# Nanobody design against an FHA domain protein from Butyrivibrio crossotus

Target sequence: MDSESLNKRGYIEGIRGVYAGYIIELEQGEQLIIGSSGSEANLVIRSDNVSSMHCVITCNGIVGSYIVTDFSKEGTYLSDGTRLSYGNPAIVPANTIVYIGDIENAFKVR

Starting nanobody, numbered sequentially along the chain: QVQLVESGGGLVQAGGSLRLSCAASGFTSRIISMYWYRQAPGKEREWVAAIATVGNTPEYADSVKGRFTISRDNAKNTVYLQMNSLKPEDTAVYYCYVFSGRSYWGQGTQVTVSA

Folding the sequences together gives this model.
Amino acid sequence: MDSESLNKRGYIEGIRGVYAGYIIELEQGEQLIIGSSGSEANLVIRSDNVSSMHCVITCNGIVGSYIVTDFSKEGTYLSDGTRLSYGNPAIVPANTIVYIGDIENAFKVR
Amino acid sequence: QVQLVESGGGLVQAGGSLRLSCAASGFTSRIISMYWYRQAPGKEREWVAAIATVGNTPEYADSVKGRFTISRDNAKNTVYLQMNSLKPEDTAVYYCYVFSGRSYWGQGTQVTVSA
Repeated sequence: MDSESLNKRGYIEGIRGVYAGYIIELEQGEQLIIGSSGSEANLVIRSDNVSSMHCVITCNGIVGSYIVTDFSKEGTYLSDGTRLSYGNPAIVPANTIVYIGDIENAFKVR
Repeated sequence: QVQLVESGGGLVQAGGSLRLSCAASGFTSRIISMYWYRQAPGKEREWVAAIATVGNTPEYADSVKGRFTISRDNAKNTVYLQMNSLKPEDTAVYYCYVFSGRSYWGQGTQVTVSA
């Protein structure tokens, strides 16, 4: 793997909640699936305010942005106050904080 | 490079016990969660258990609660699945799973529980 391939990764930083202080790597083309059930998610948050399959994050190539798609009942929210529309992919710029269900579960897409 | 190696499967009578291991190596980033899945003949792969590095907090599928225990040895990057009170329904190939940049699956280890 060359250095350019390594630089095409996304990084999701836990800001608040069980993953606070952790950096989650995300390769281009791969899906980070956040939810309350390990049967549907590959990043599990055990909370009544998080749907079993809550949202999906992919990185948007080398332009430093992410695609976040909400599949939740409780909502996926951005730091600008936006509640994402169910099932509709949204382009989310780097350094945005994404809230999963409520303010207690927060990640920064870097 | 990255490897997930399961071991500990075998043939056991109903009511018996087995302990599975999954050794993880070659990861360049901290592993934040490790998972066990299983796939029985003719069925879809199903989640069994998970353990997060933070807080060492286990989670289980309803079908195995009270019978299976997941644990982790952080020094060895190894996760264990202690399976007690085994039933014929537990017969499956058991897979270790990690998400770190992408999905990584082990090769699987066969567990067979005879009546």

The structures and binding effects described here all come from computation, and none has been measured.

1. Q: What does G101K, in the binder's CDR3, do to the starting design, our first parent? A: Predicted affinity decreases sharply, so the parent stays. The glycine makes backbone-to-backbone hydrogen bonds with target E25 and E27, whereas the lysine variant has no reliable pose. A positive charge might seem to suit these glutamates, but the close backbone pairing probably leaves little room for a side chain.

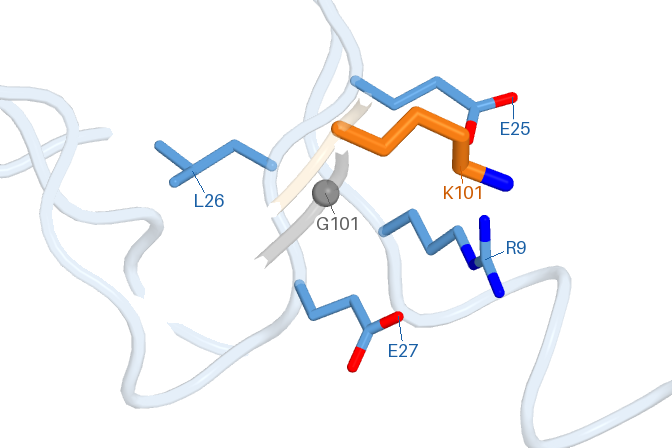
G101K laid onto the earlier pose near target E25, L26 and E27, with the old side chain gray, the new one orange and target residues blue. The close-ups each come from a single predicted structure, whose polar contacts are dashed; the text follows the consensus of the predictions, so the two can differ.

2. Q: How does Y35D, in CDR1, fare? A: It is predicted to bind far worse and is dropped. The binder's tyrosine lies against target N42 and V44 and hydrogen-bonds to the N42 backbone. With aspartate, the complex cannot be placed with confidence. A short, charged side chain presumably cannot replace the ring's reach and surface.

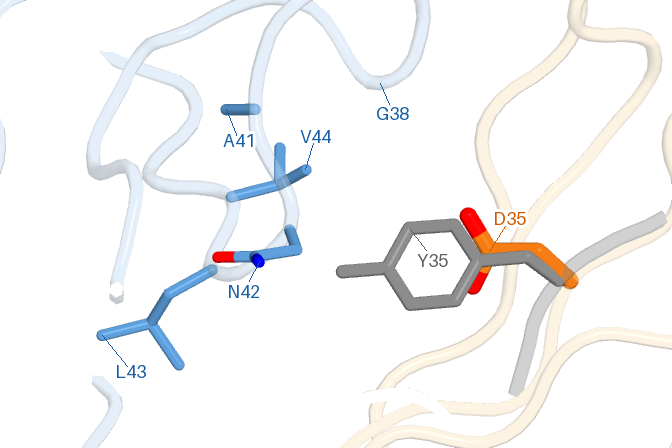
Y35D laid onto the earlier pose, with target A41, N42 and V44.

3. Q: What follows from T57P in CDR2? A: Predicted affinity increases, and this design becomes the parent. Threonine and proline both only graze target R46, so the difference appears to lie next door. Binder N56 gains hydrogen bonds to target Y19 and the V44 backbone and settles against R46, while binder Y37 loses its bond to the target G38 backbone. Proline restricts the backbone and may hold the loop in a useful shape.

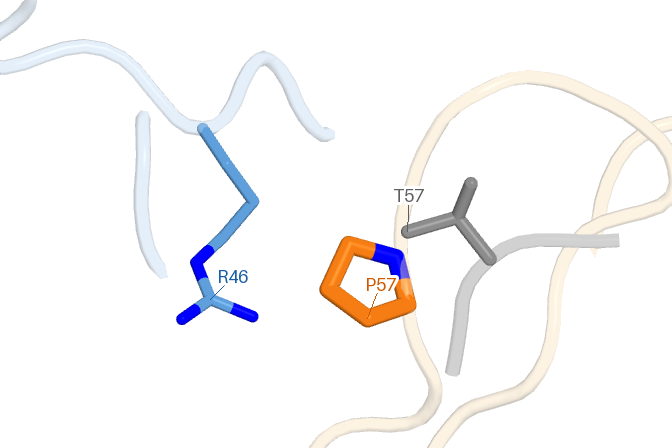
T57P beside target R46.

4. Q: What does G101K do on the parent carrying T57P? A: Again it is predicted to bind much worse, and the parent is kept. The glycine's backbone pairing with target E25 and E27 gives way to an uncertain pose. The change in CDR2 evidently does nothing to accommodate lysine in CDR3.

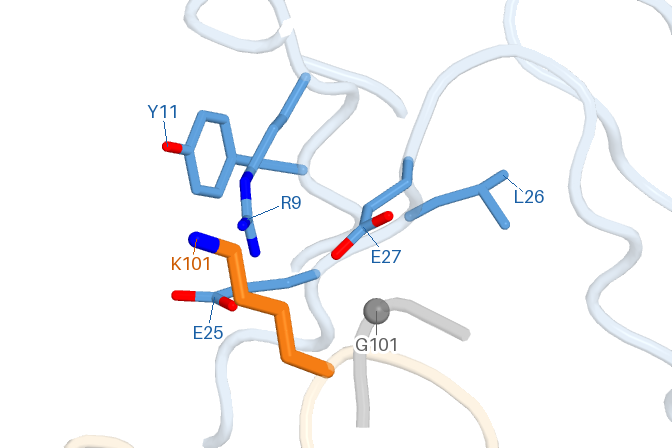
G101K laid onto the earlier pose, with target E25, L26 and E27.

5. Q: How does the CDR2 replacement G55D turn out? A: Predicted affinity increases greatly, giving a new parent. The glycine brushes target V18, and the aspartate has no lasting target contact. Elsewhere, binder T53 gains a hydrogen bond to target Y22, and binder R30 loses one. Binder S33 takes over from Y35 in bonding to the target N42 backbone, and binder I32 trades target Y19 for L43. The benefit seems indirect, perhaps arising from a reshaped loop.

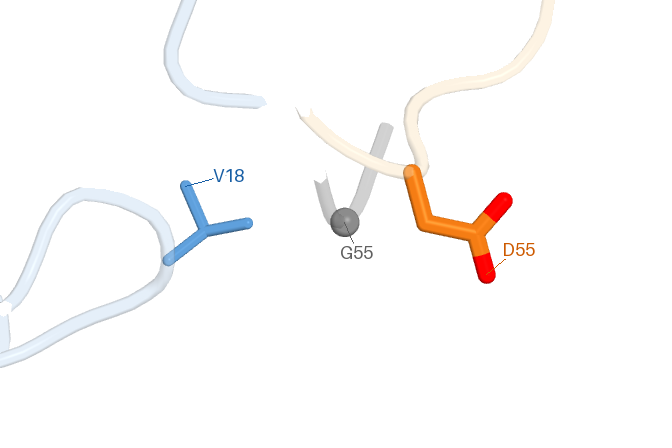
G55D near target V18.

6. Q: What happens with N56R+F99Y, in CDR2 and CDR3? A: The pair is predicted to bind far worse and is set aside. In the parent, binder N56 bonds to the target V44 backbone and rests on R46, while binder F99 lies against target L32 and N42. The variant has no dependable pose. Arginine may repel target R46, or the tyrosine hydroxyl may sit poorly near a leucine, but this step cannot separate the effects.

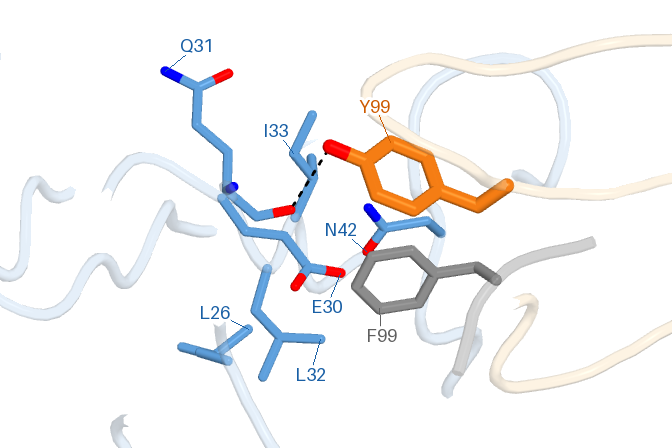
F99Y with target L26, L32 and N42.

7. Q: What comes of I32T+S103V, in CDR1 and CDR3? A: Predicted affinity decreases steeply, and the parent stands. Binder I32 nestles among target Y22, I24 and L43, and binder S103 hydrogen-bonds to target E30 through both backbone and side chain. No trustworthy pose emerges after the replacements. A smaller, polar threonine plausibly suits that hydrophobic patch less well, though valine, which lacks serine's hydroxyl, may also contribute.

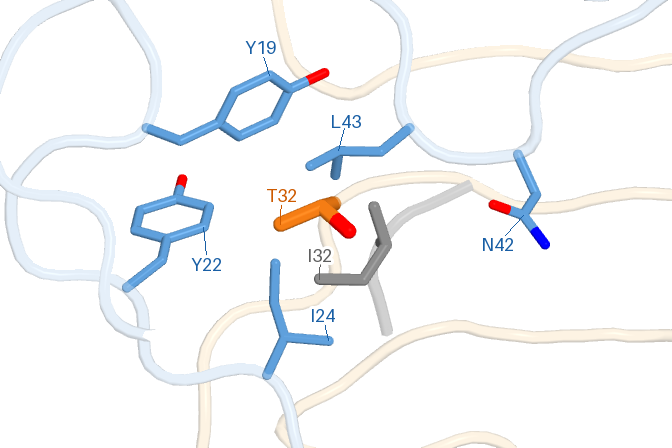
I32T with target Y22, I24 and L43.

8. Q: What is the effect of R102G in CDR3? A: The variant is predicted to bind much worse and is discarded. The binder's arginine lies along target E27 and E30, and with glycine the pose becomes uncertain. The replacement removes both a long side chain and a positive charge beside an acidic loop, and it may loosen CDR3 as well.

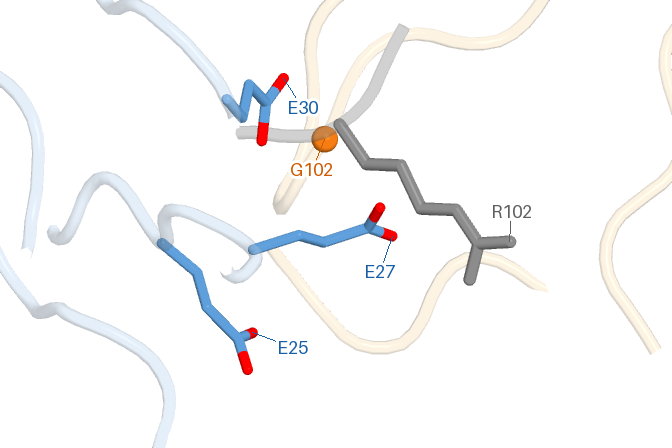
R102G with target E25, E27 and E30.

9. Q: Where does V54P+Y97H, in CDR2 and CDR3, lead? A: To a large decrease in predicted affinity, so the parent remains. Binder V54 covers target V18, Y19 and Y22, while proline only skims Y22. At binder position 97, a faint contact with target N42 disappears. Binder S33 also loses its bond to the N42 backbone, and added contacts from binder T53 and F99 do not compensate. Lost hydrophobic cover at position 54 is a likely cause, though it is not isolated.

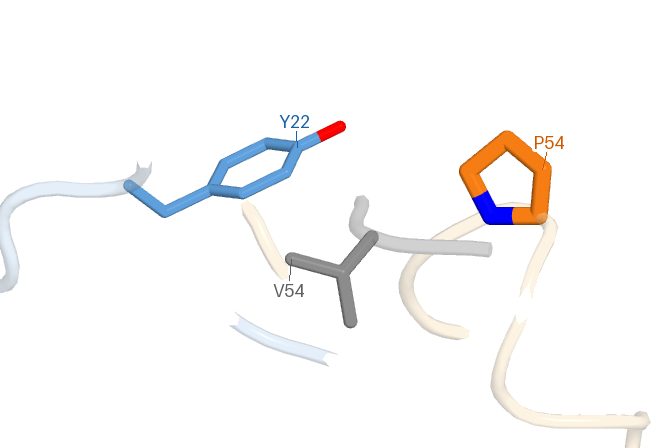
V54P beside target Y22, with the old binder laid onto the new pose.

10. Q: How does P58A, at the end of CDR2, compare with the parent? A: It is predicted to bind far worse and is not kept. Neither proline nor alanine stays in touch with the target, so local contacts do not explain this. Some contacts appear elsewhere, but hydrogen bonds vanish between binder T53 and target Y22, and between binder S103 and target E30. The proline may support the interface through loop shape.

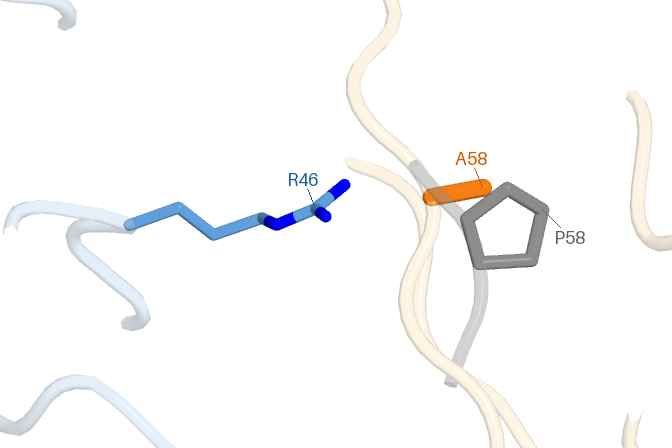
P58A near target R46.

11. Q: What does T53R do in CDR2? A: Predicted affinity decreases markedly, leaving the parent in place. The binder's threonine hydrogen-bonds to target Y22, whereas arginine merely leans on it. Binder S33 and S103 also lose hydrogen bonds, to target N42 and E30 respectively. The long side chain probably disturbs how the whole binder sits.

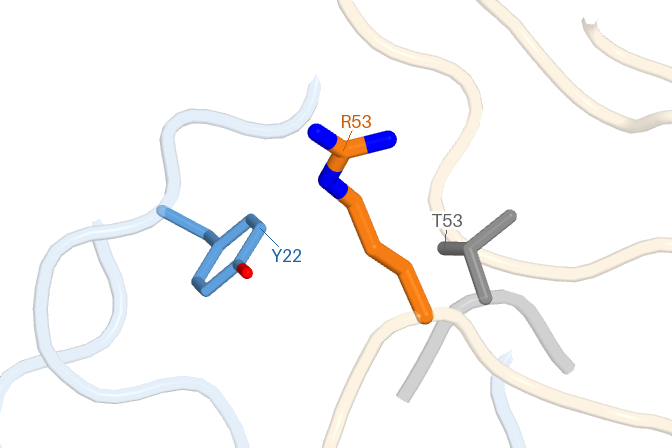
T53R beside target Y22.

12. Q: What is the result of S33L+G101H, in CDR1 and CDR3? A: This design is predicted to bind much worse and is dropped. Binder S33 and G101 hydrogen-bond to the backbone of target N42 and E27 respectively, and the variant cannot be positioned reliably. Both replacements add bulk where the chains come close. Crowding at position 101 would agree with G101K, but leucine could also be responsible.

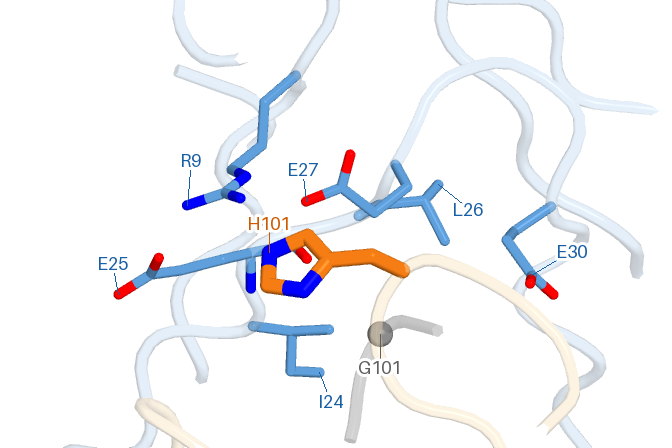
G101H laid onto the earlier pose, with target E25, L26 and E27.

13. Q: How does N56S+S103D, in CDR2 and CDR3, perform? A: There is a large decrease in predicted affinity, and the parent is retained. Serine at binder position 56 loses asparagine's bond to the target V44 backbone and hardly reaches R46. Aspartate at position 103 swaps hydrogen bonds with target E30 for a nearby like charge. The pose moves, and binder S33 and T53 lose their hydrogen bonds. Shorter reach and repulsion could each play a part.

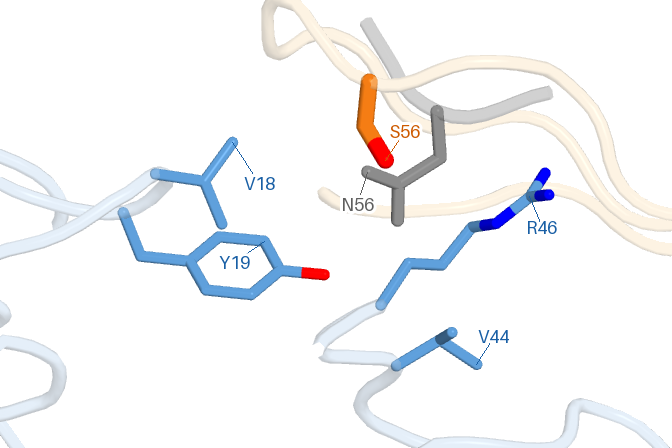
N56S with target Y19, V44 and R46.

14. Q: What about F99S in CDR3? A: It is predicted to bind far worse, so the parent stays. The binder's phenylalanine rests against target L32 and N42, while the serine variant yields no convincing pose. This lone replacement suggests that the site needs a large, mostly nonpolar surface.

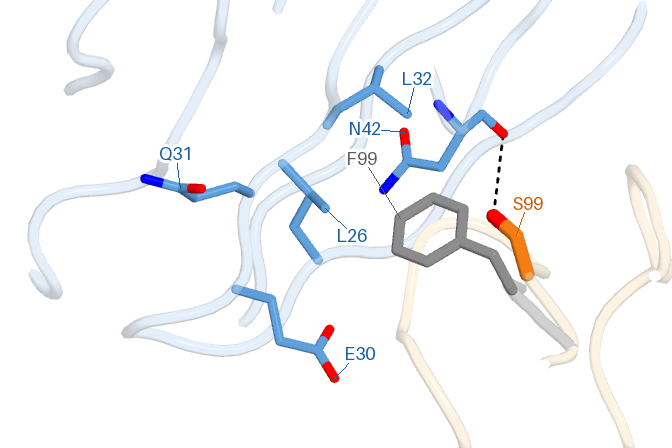
F99S with target L26, L32 and N42.

15. Q: What do the CDR3 replacements F99W+S103G bring? A: Predicted affinity increases, and both pass into the new parent. Tryptophan keeps phenylalanine's contacts with target L32 and N42 and extends to I24 and L26. Glycine gives up serine's hydrogen bonds to target E30, so these are dispensable in this combination. The larger ring plausibly fills the hydrophobic patch better, although neither replacement is tested alone.

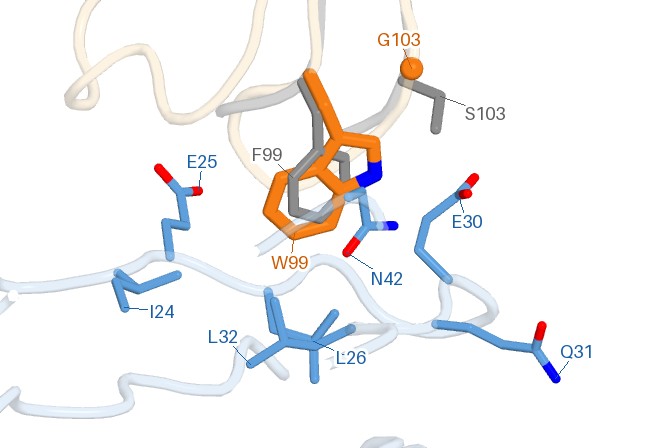
F99W+S103G with target I24, L26, E30, L32 and N42.

16. Q: How does T53L, in CDR2, fare? A: It is predicted to bind worse and is not adopted. The binder's threonine now hydrogen-bonds to target Y22 through both backbone and side chain, whereas leucine offers only packing. Binder I32 also leaves target Y22 and L43 for Y19. As with arginine, a larger residue seems to fit less well than the small, polar threonine.

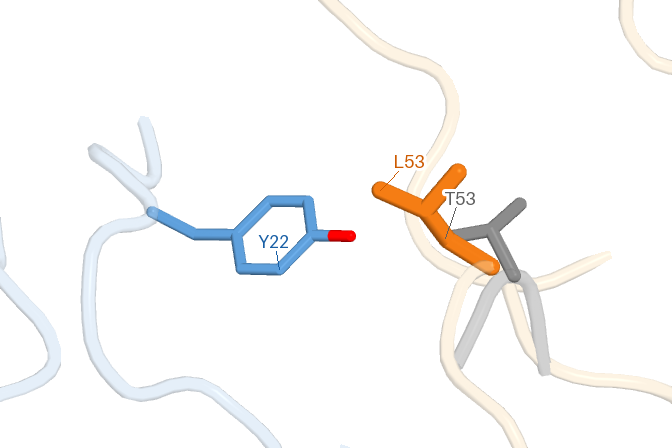
T53L beside target Y22.

17. Q: What does A50T do at the start of CDR2? A: Predicted affinity is about the same, and the parent keeps its place. Threonine retains alanine's contact with target G38 and adds a hydrogen bond to its backbone, but binder Y35 loses contact with G38. The gain and loss may cancel, so an added hydrogen bond need not improve a design.

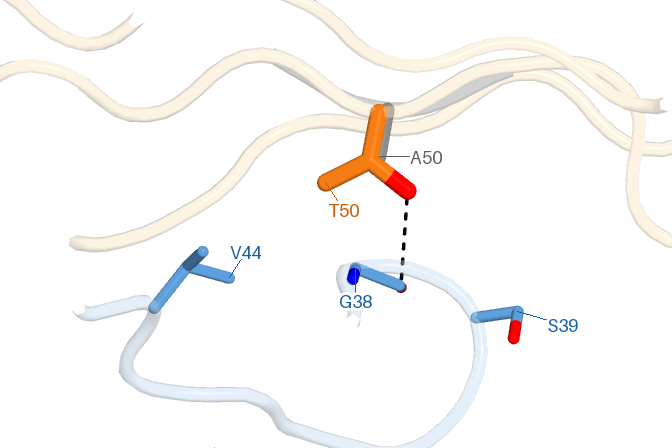
A50T with target G38, S39 and V44.

18. Q: What follows from R30K+P57L, in CDR1 and CDR2? A: Predicted affinity is essentially unchanged, and neither replacement is carried forward. Lysine lies against target Y22 as arginine does. Leucine keeps proline's contact with target R46, and the binder backbone at positions 57 and 58 now hydrogen-bonds to that arginine. Binder E59 gains a bond to target S37, while binder T53 and N56 lose theirs to target Y22 and V44. One polar network apparently substitutes for another.

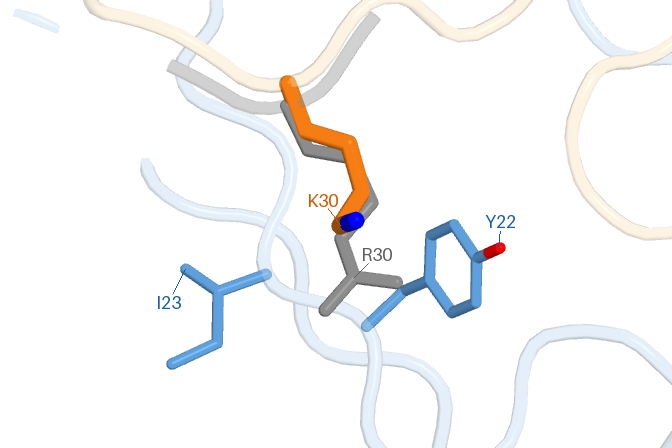
R30K with target Y22 and I23.

19. Q: How does T53V+V54R, both in CDR2, turn out? A: It is predicted to bind much worse, and the parent stands. Valine at binder position 53 touches target Y22 without threonine's hydrogen bonds. Arginine at position 54 keeps contact with target Y19 and Y22 but exchanges packing on V18 for a bond to its backbone. Binder E59 also loses contact with target R46. Either replacement may be costly, since one removes a hydroxyl and the other puts charge on a hydrophobic surface.

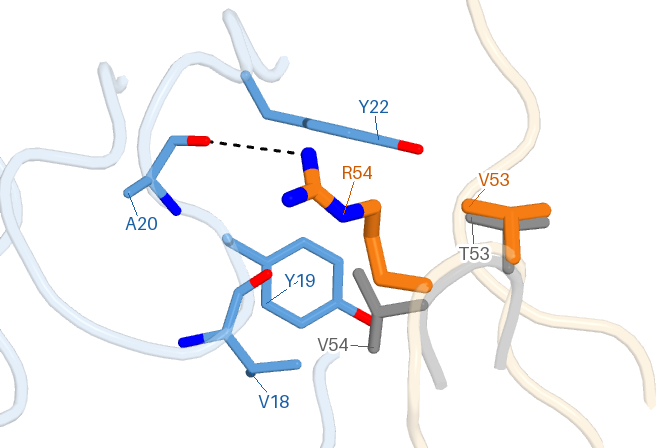
T53V+V54R with target V18, Y19 and Y22.

The best design overall comes from step 15 and carries G55D+T57P+F99W+S103G. It is predicted to bind far better than the starting nanobody, and its interface is modelled with confidence.

Final sequence: QVQLVESGGGLVQAGGSLRLSCAASGFTSRIISMYWYRQAPGKEREWVAAIATVDNPPEYADSVKGRFTISRDNAKNTVYLQMNSLKPEDTAVYYCYVWSGRGYWGQGTQVTVSA

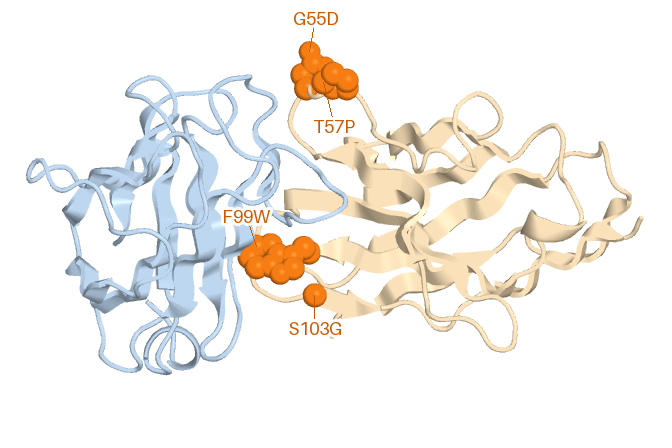
The whole final complex, with the target pale blue, the binder pale orange and side chains that differ from the start shown as orange spheres.

Against this target, the predictions favor hydrophobic cover bordered by hydrogen bonds. A large aromatic residue at binder position 99, tryptophan in the best design, covers target I24, L26, L32 and N42. Binder I32 meets target Y22, I24 and L43, and binder V54 meets target V18, Y19 and Y22, although both are varied only in pairs. Binder Y35 supplies a ring against target G38 and a bond to the A41 backbone.

Small polar side chains appear to suit binder positions 33, 53 and 56, which bond to target N42, Y22 and V44 respectively. Along the target's acidic stretch, the predictions favor glycine at binder position 101 for backbone pairing and arginine at 102 beside target E27 and E30. Binder D55 and P58 seem to help through loop shape, as may P57, though leucine is tolerated there alongside R30K.

The predictions argue against bulk at binder positions 53 and 101, against shrinking Y35, F99 or R102, and against alanine at 58. With less certainty, they also disfavor like charges facing target E30 or R46.